# Changing the loops of a nanobody against a YlbF family regulator

The target, a YlbF family regulator from Alkalispirochaeta: MTQELQQATEDLARALEQEELVREYQDASREFQENRELLTLRQEYTRLAQALHNKQIDGTLTQEDITGIRSLQSEMQNHPAMKSFLEVREKTVELLSATTHSISQVVGFDFSATAAPPSSCCG

The starting nanobody: QVQLVESGGGLVQAGGSLRLSCAASGSISIFDIMGWYRQAPGKQRELVAAIYAGGLIEYADSVKGRFTLSRDNAKNTVYLQMNSLKPEDTAVYYCNVDGGRDYWGQGTQVTVSS

Residues are numbered sequentially along each chain, not by an antibody scheme, and belong to the nanobody unless labelled as the target's. All structures and effects here come from computational prediction of the interface, not from measurement.

The site is mostly helical, and all three binding loops (CDRs) reach it. In CDR1, Phe31 lies against target Arg42, Tyr45 and Met76. CDR2 sets Leu56 into a largely hydrophobic patch, while Tyr52 and Glu58 engage target Arg70. CDR3 makes polar contacts with target Gln73 and Glu90. Each mutant is compared with the parent sequence, meaning the best design so far.

## p.Gly54Val + p.Glu58Lys

With these CDR2 changes, the modelled interface deteriorates. In the parent sequence, Gly54 only grazes target Gln50 and His53, whereas Glu58 rests on target Ile66 and forms a salt bridge with target Arg70. Lysine would turn that attraction into repulsion, a plausible cause, although the mutant cannot be placed reliably.

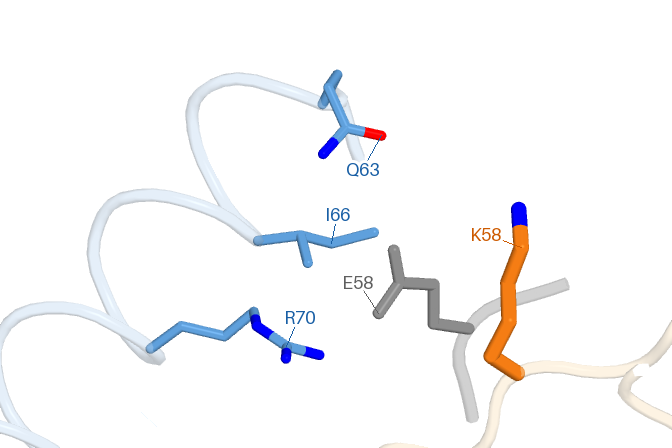
The p.Glu58Lys change near target Gln63, Ile66 and Arg70, with the old side chain gray, the new one orange and target residues blue. Dashes in these pictures mark polar contacts in a single prediction; a bond that most other predictions lack is treated as absent in the text.

## p.Ile33Leu + p.Leu56Ile

Exchanging these residues for their isomers is predicted to be damaging. Ile33 in CDR1 normally meets target Gln73, and Leu56 nestles among target Leu52, His53, Gln56, Leu61, Ile66 and Ile69. Isoleucine branches nearer the backbone and may fit this patch poorly, but no dependable model of the complex confirms it.

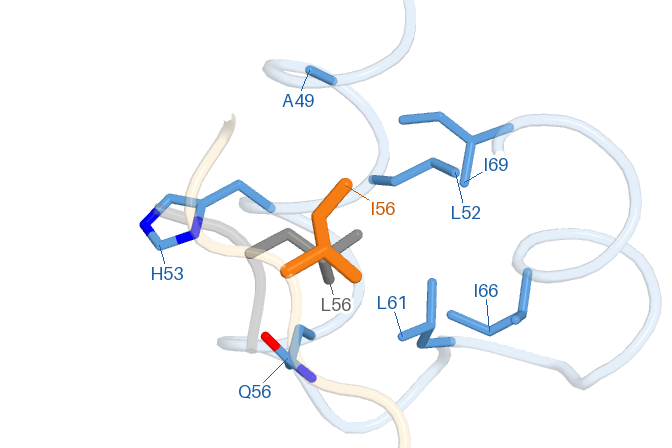
The p.Leu56Ile change among target Leu52, His53, Gln56, Leu61, Ile66 and Ile69.

## p.Leu56Thr + p.Gly99Glu

The mutant carrying Thr56 and Glu99 is predicted to bind worse. Threonine offers the hydrophobic patch a shorter, polar side chain, while glutamate adds charge where Gly99 of CDR3 skims target Gln77 and Leu86. The new geometry is uncertain, but the result again suggests that Leu56 matters.

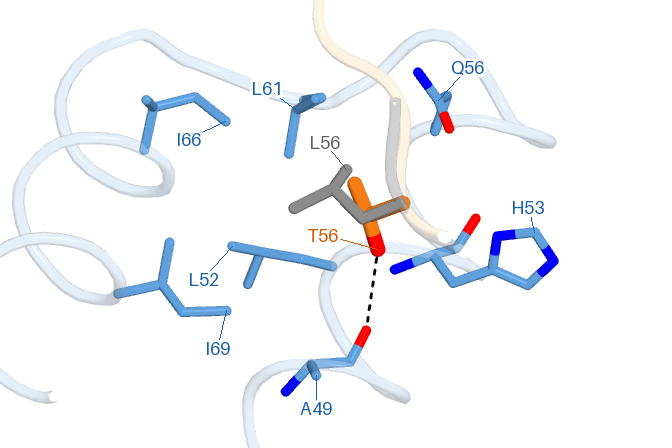
The p.Leu56Thr change beside target Leu52, Leu61, Ile66 and Ile69.

## p.Ile33Ala + p.Gly55Val

Trimming position 33 and enlarging position 55 is predicted to be tolerated. Ala33 gives up most of the contact with target Gln73. Val55 keeps glycine's backbone hydrogen bond to target His53 and adds packing against target Ala49 and His53. Neighbouring contacts also rearrange, so gains and losses may cancel. The parent sequence stays.

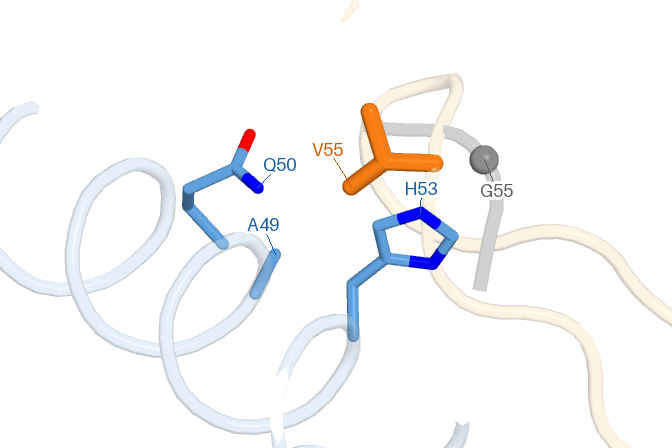
The p.Gly55Val change facing target Ala49, Gln50 and His53.

## p.Asp98Ser + p.Tyr103Phe

These CDR3 changes leave predicted binding about the same, and neither is kept. Asp98 bonds to target Gln73 through its backbone, as serine could also do. Phenylalanine lacks the hydroxyl that Tyr103 offers target Glu90, so that hydrogen bond may be dispensable, though the mutant's placement is unreliable.

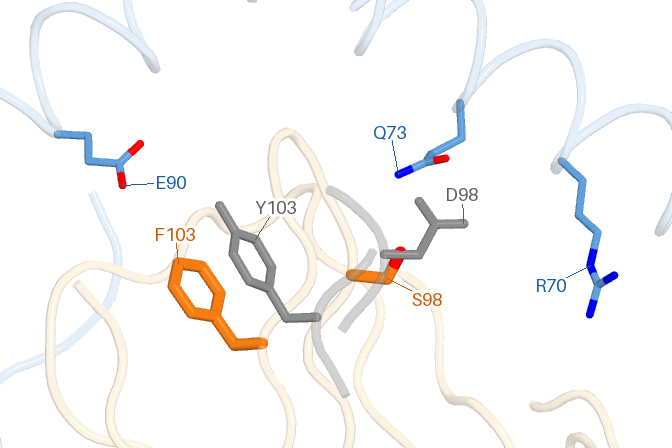
The p.Asp98Ser + p.Tyr103Phe changes with target Arg70, Gln73 and Glu90.

## p.Ser27Glu + p.Phe31Tyr

With Glu27 and Tyr31 in CDR1, expected affinity is essentially unchanged. Glu27 replaces serine's hydrogen bond to target Arg89 with a salt bridge. Tyr31 preserves the ring's packing, adding a hydrogen bond to target Arg42 and a backbone one to target Tyr45. These attractive contacts do not explain the neutral result, and the mutant is set aside.

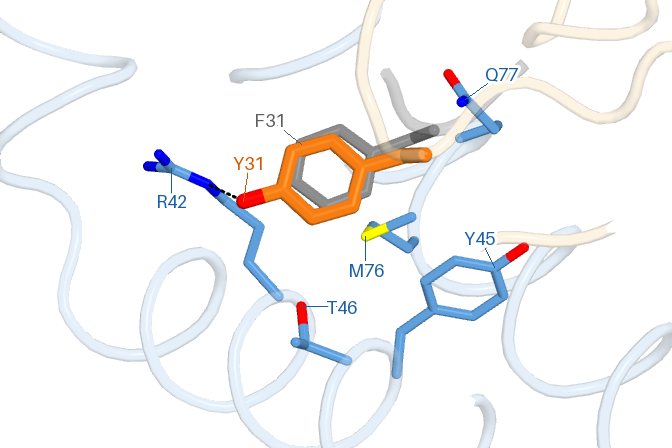
The p.Phe31Tyr change beside target Arg42, Tyr45 and Met76.

## p.Tyr52Val + p.Arg101Leu

Making both positions aliphatic is expected to reduce affinity. Tyr52 covers target Ile69 and Arg70 and hydrogen-bonds to the latter, while Arg101 pairs with target Glu90. The mutant surrenders both a ring and a charge, and without a trustworthy structure either loss could be responsible.

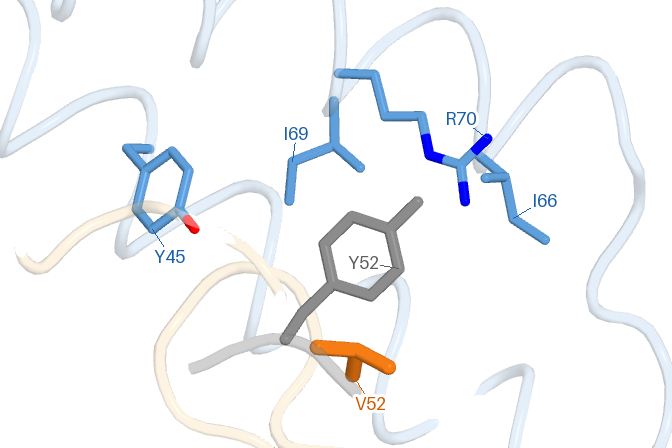
The p.Tyr52Val change near target Tyr45, Ile66, Ile69 and Arg70.

## p.Phe31Leu + p.Tyr52Ala

When both rings are removed, the modelled interface deteriorates. Leucine lacks the flat face that Phe31 presents to target Arg42, Tyr45 and Met76, and alanine is probably too short to span target Ile69 and Arg70. Lost packing is only an inference, since the mutant's contacts are unresolved.

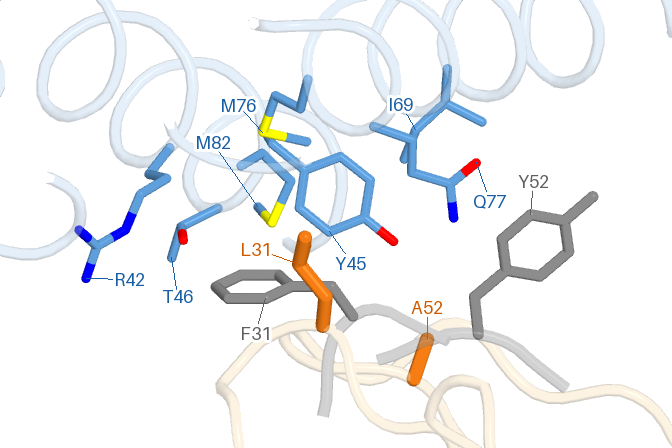
The p.Phe31Leu + p.Tyr52Ala changes with target Arg42, Tyr45, Ile69 and Met76.

## p.Tyr52Pro + p.Glu58Ser

Pro52 together with Ser58 is predicted to be damaging. The CDR2 side chains that hold target Arg70 are gone, and proline may also distort the loop. No reliable binding arrangement emerges to distinguish these effects.

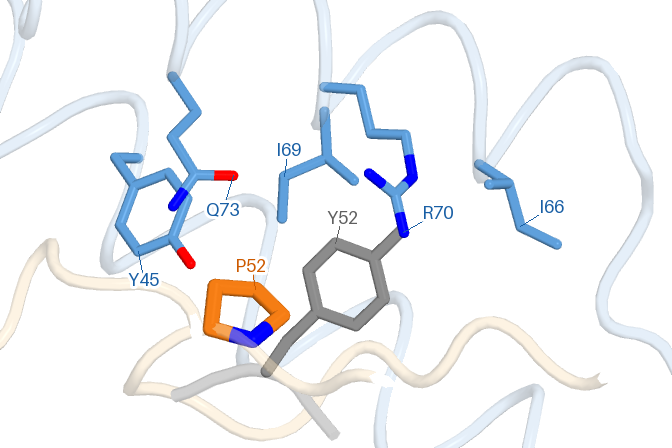
The p.Tyr52Pro change near target Tyr45, Ile69 and Arg70.

## p.Ile33Tyr + p.Tyr52Phe

With Tyr33 and Phe52, the modelled interface improves greatly, and this mutant becomes the parent sequence. Phe52 loses the hydrogen bond to target Arg70 but still covers target Ile69 and Arg70, and now reaches target Tyr45. Tyr33 retains contact with target Gln73 and supplies its own hydrogen bond to target Arg70.

The nanobody also shifts: Ile30 meets target Phe32, Phe31 leaves target Arg42, and Arg101 loses its salt bridge to target Glu90. Neither change can be credited alone, but the series suggests that position 52 needs its ring more than its hydroxyl.

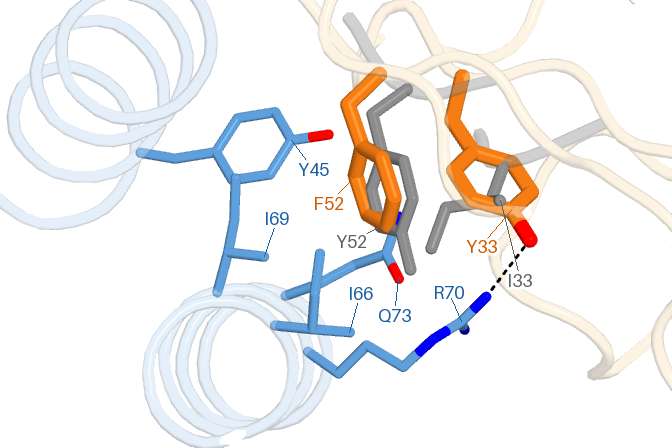
The p.Ile33Tyr + p.Tyr52Phe changes with target Tyr45, Ile69, Arg70 and Gln73.

## p.Tyr33Ile + p.Ile57Thr + p.Gly99Arg

Restoring Ile33 while introducing Thr57 and Arg99 is expected to enhance affinity, and all three changes are carried forward. Thr57 keeps the backbone hydrogen bond to target Gln56 and adds one through its hydroxyl. The long Arg99 side chain lies against target Leu86, beyond glycine's reach. Ile33 stays on target Gln73 but cannot bond to target Arg70, so that bond appears inessential.

The nanobody moves again, returning Phe31 to target Arg42 and separating Phe52 from target Tyr45. The gain may owe something to this repositioning.

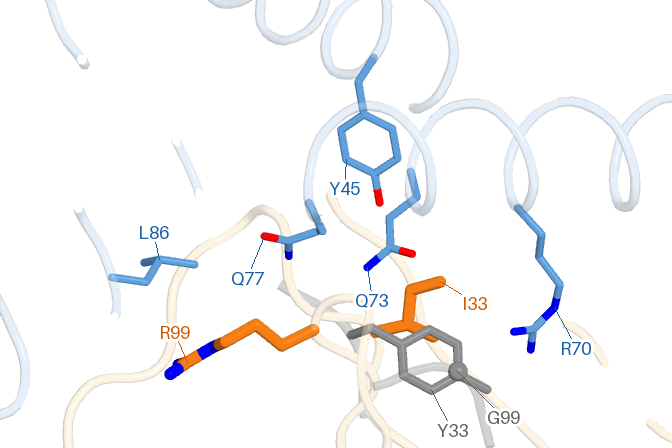
The p.Tyr33Ile + p.Gly99Arg changes near target Arg70, Gln73, Gln77 and Leu86, with the old nanobody superimposed on the new pose.

## p.Ile33Pro + p.Phe52Val

The mutant with Pro33 and Val52 is predicted to bind far worse. Valine again removes the ring from target Ile69 and Arg70, while proline may strain CDR1 where it meets target Gln73. The modelled complex is too uncertain to apportion the loss.

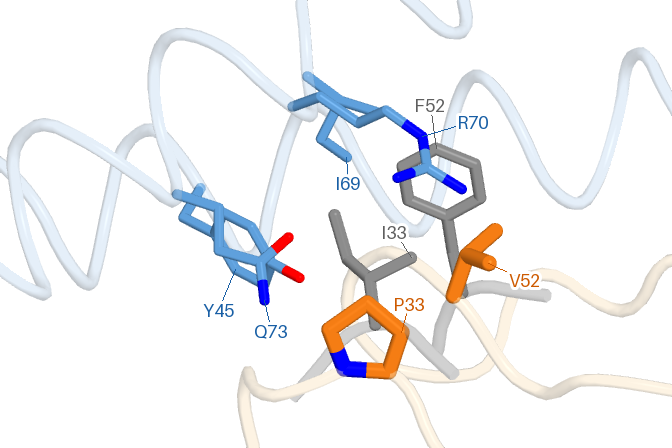
The p.Ile33Pro + p.Phe52Val changes with target Tyr45, Ile69, Arg70 and Gln73.

## p.Ile33Val + p.Gly100Val

Valine at both positions is expected to reduce affinity. Val33 still contacts target Gln73, and Val100 meets target Lys83, whereas Gly100 only brushes target Gln73, Gln77 and Asn78. The contacts do not account for the decline; CDR3 may need glycine's backbone freedom.

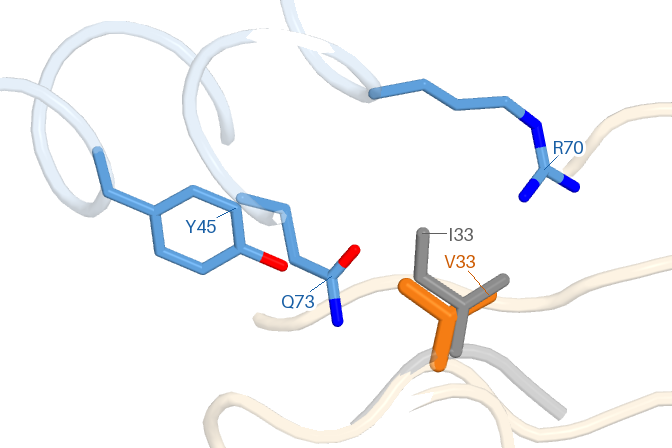
The p.Ile33Val change beside target Tyr45, Arg70 and Gln73.

## p.Phe31Tyr + p.Gly55Val

Combining Tyr31 with Val55 is predicted to be advantageous, giving a new parent sequence. Tyr31 keeps phenylalanine's contacts, hydrogen-bonds to target Arg42 and extends its packing to target Met82. Where glycine makes little contact, Val55 settles against target Ala49 and His53, with a backbone hydrogen bond to the histidine. Leu56 does, however, part from target Ile66.

Each change appears earlier in a neutral mutant, so its value may depend on the accompanying change or on how the nanobody sits.

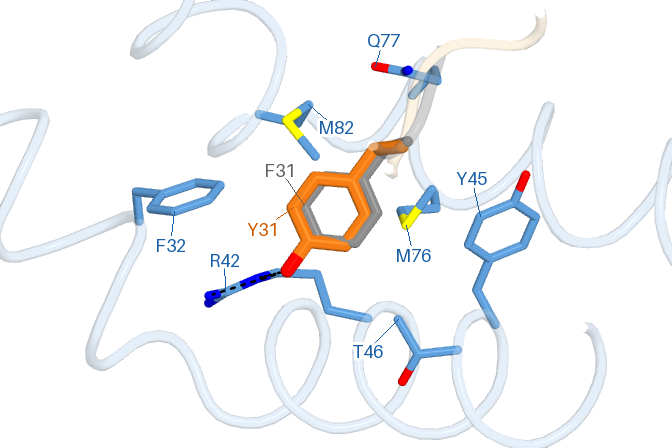
The p.Phe31Tyr change among target Arg42, Tyr45, Met76 and Met82.

## p.Ala50Phe + p.Asp98Asn

With Phe50 and Asn98, the modelled interface deteriorates sharply. Asn98 preserves the backbone bond to target Gln73. In CDR2, Ala50 scarcely reaches target Arg70, whereas Phe50 presses against target Ile66 and Arg70, and Leu56 loses target Leu61. The ring may crowd a region that already fits, although the contacts do not explain so large a drop.

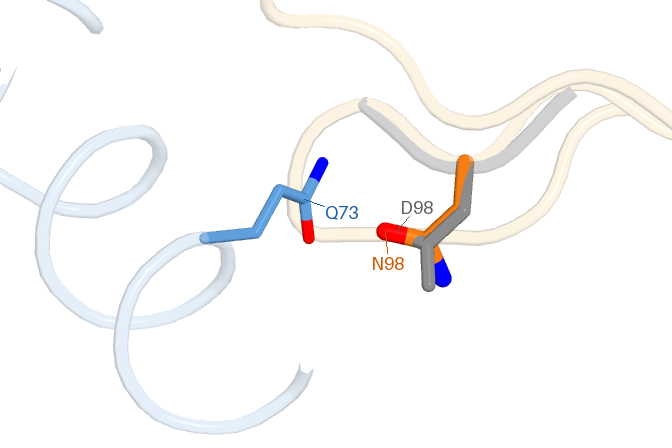
The p.Asp98Asn change beside target Gln73.

## p.Tyr31Phe + p.Asp32Pro

These adjacent CDR1 changes are predicted to be severely damaging. Phe31 loses the hydrogen bond to target Arg42, the packing with target Met82 and the backbone bond to target Gln73. Pro32 forfeits aspartate's hydrogen bond to target Gln77. Because Phe31 serves in earlier parent sequences, proline's constraint on the loop is a likely contributor.

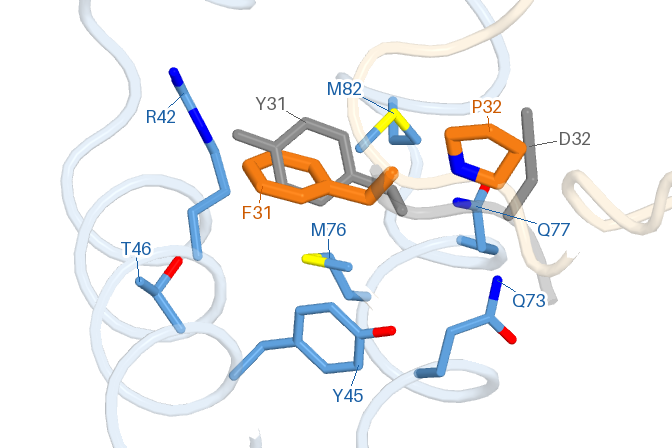
The p.Tyr31Phe + p.Asp32Pro changes with target Arg42, Gln73, Gln77 and Met82.

## p.Ser27Asn + p.Arg99Pro

Asn27 with Pro99 is expected to reduce affinity. Unlike the lightly engaged serine, Asn27 hydrogen-bonds to target Arg89 and the backbone of target Leu86. Pro99 removes a positive charge near target Arg89 but abandons target Leu86, and neighbouring Asp98 loses its backbone bond to target Gln73. Disturbing CDR3 seems to outweigh the gains.

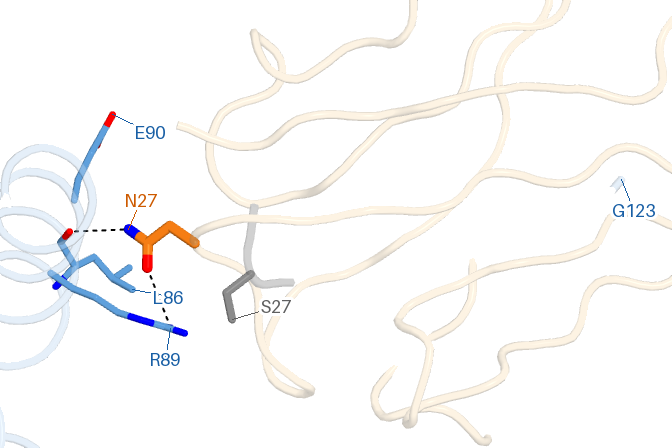
The p.Ser27Asn change near target Leu86, Arg89 and Glu90.

## p.Ile30Tyr + p.Ala50Tyr + p.Arg99Glu

The mutant bearing Tyr30, Tyr50 and Glu99 is predicted to bind much worse. Ile30 only skirts target Tyr45 and Thr46, as Ala50 does target Arg70, but light contact need not mean room for a ring. Glu99 might complement target Arg89, yet any benefit is hidden in this combination. The new contacts cannot be assigned with confidence.

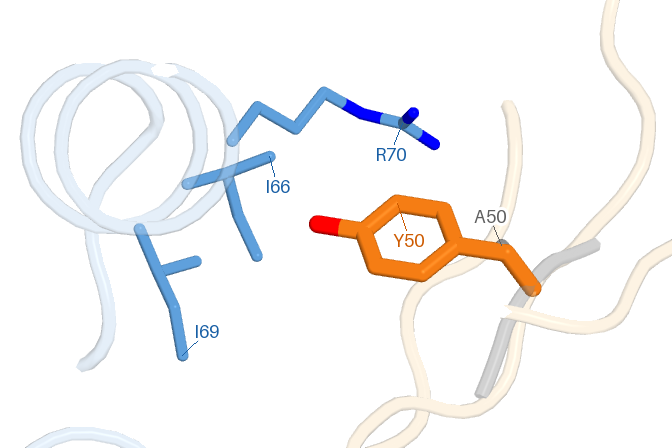
The p.Ala50Tyr change near target Ile66, Ile69 and Arg70, with the mutant superimposed on the earlier design's pose.

## The resulting design and what the target favors

The best design carries p.Phe31Tyr + p.Tyr52Phe + p.Gly55Val + p.Ile57Thr + p.Gly99Arg. Its interface is modelled confidently, and it is predicted to bind far better than the starting nanobody.

Its sequence: QVQLVESGGGLVQAGGSLRLSCAASGSISIYDIMGWYRQAPGKQRELVAAIFAGVLTEYADSVKGRFTLSRDNAKNTVYLQMNSLKPEDTAVYYCNVDRGRDYWGQGTQVTVSS

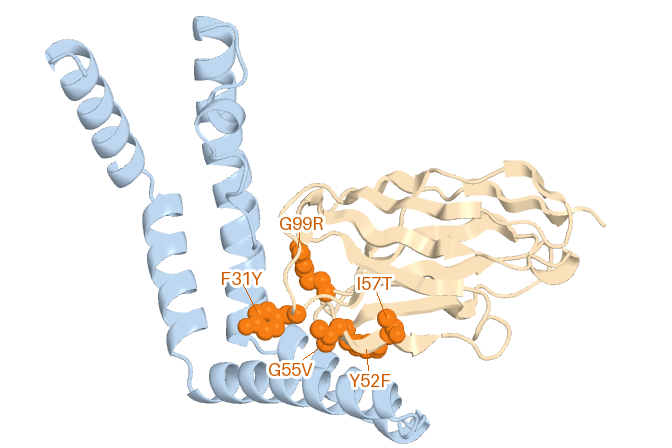
The whole final complex, with the target pale blue, the nanobody pale orange and side chains that differ from the start as orange spheres.

The predictions favor an interface built on aromatic and aliphatic packing, with polar bonds alongside. Tyr31 suits target Arg42, Tyr45, Met76 and Met82, and Phe52 covers target Ile69 and Arg70. Val55 meets target Ala49 and His53, while Leu56 occupies the patch around target Leu52, Leu61 and Ile69. Asp32, Thr57 and Glu58 provide partners for target Gln77, Gln56 and Arg70, respectively. A long side chain at 99 reaches target Leu86, and position 33 accepts a range of sizes.

The predictions disfavor mutants that remove the ring at 52, put a beta-branched residue at 56, lose the negative charge at 58, place a ring at 50 or introduce proline at 32, 33, 52 or 99. Since every mutant combines changes, these preferences are inferences from recurring patterns.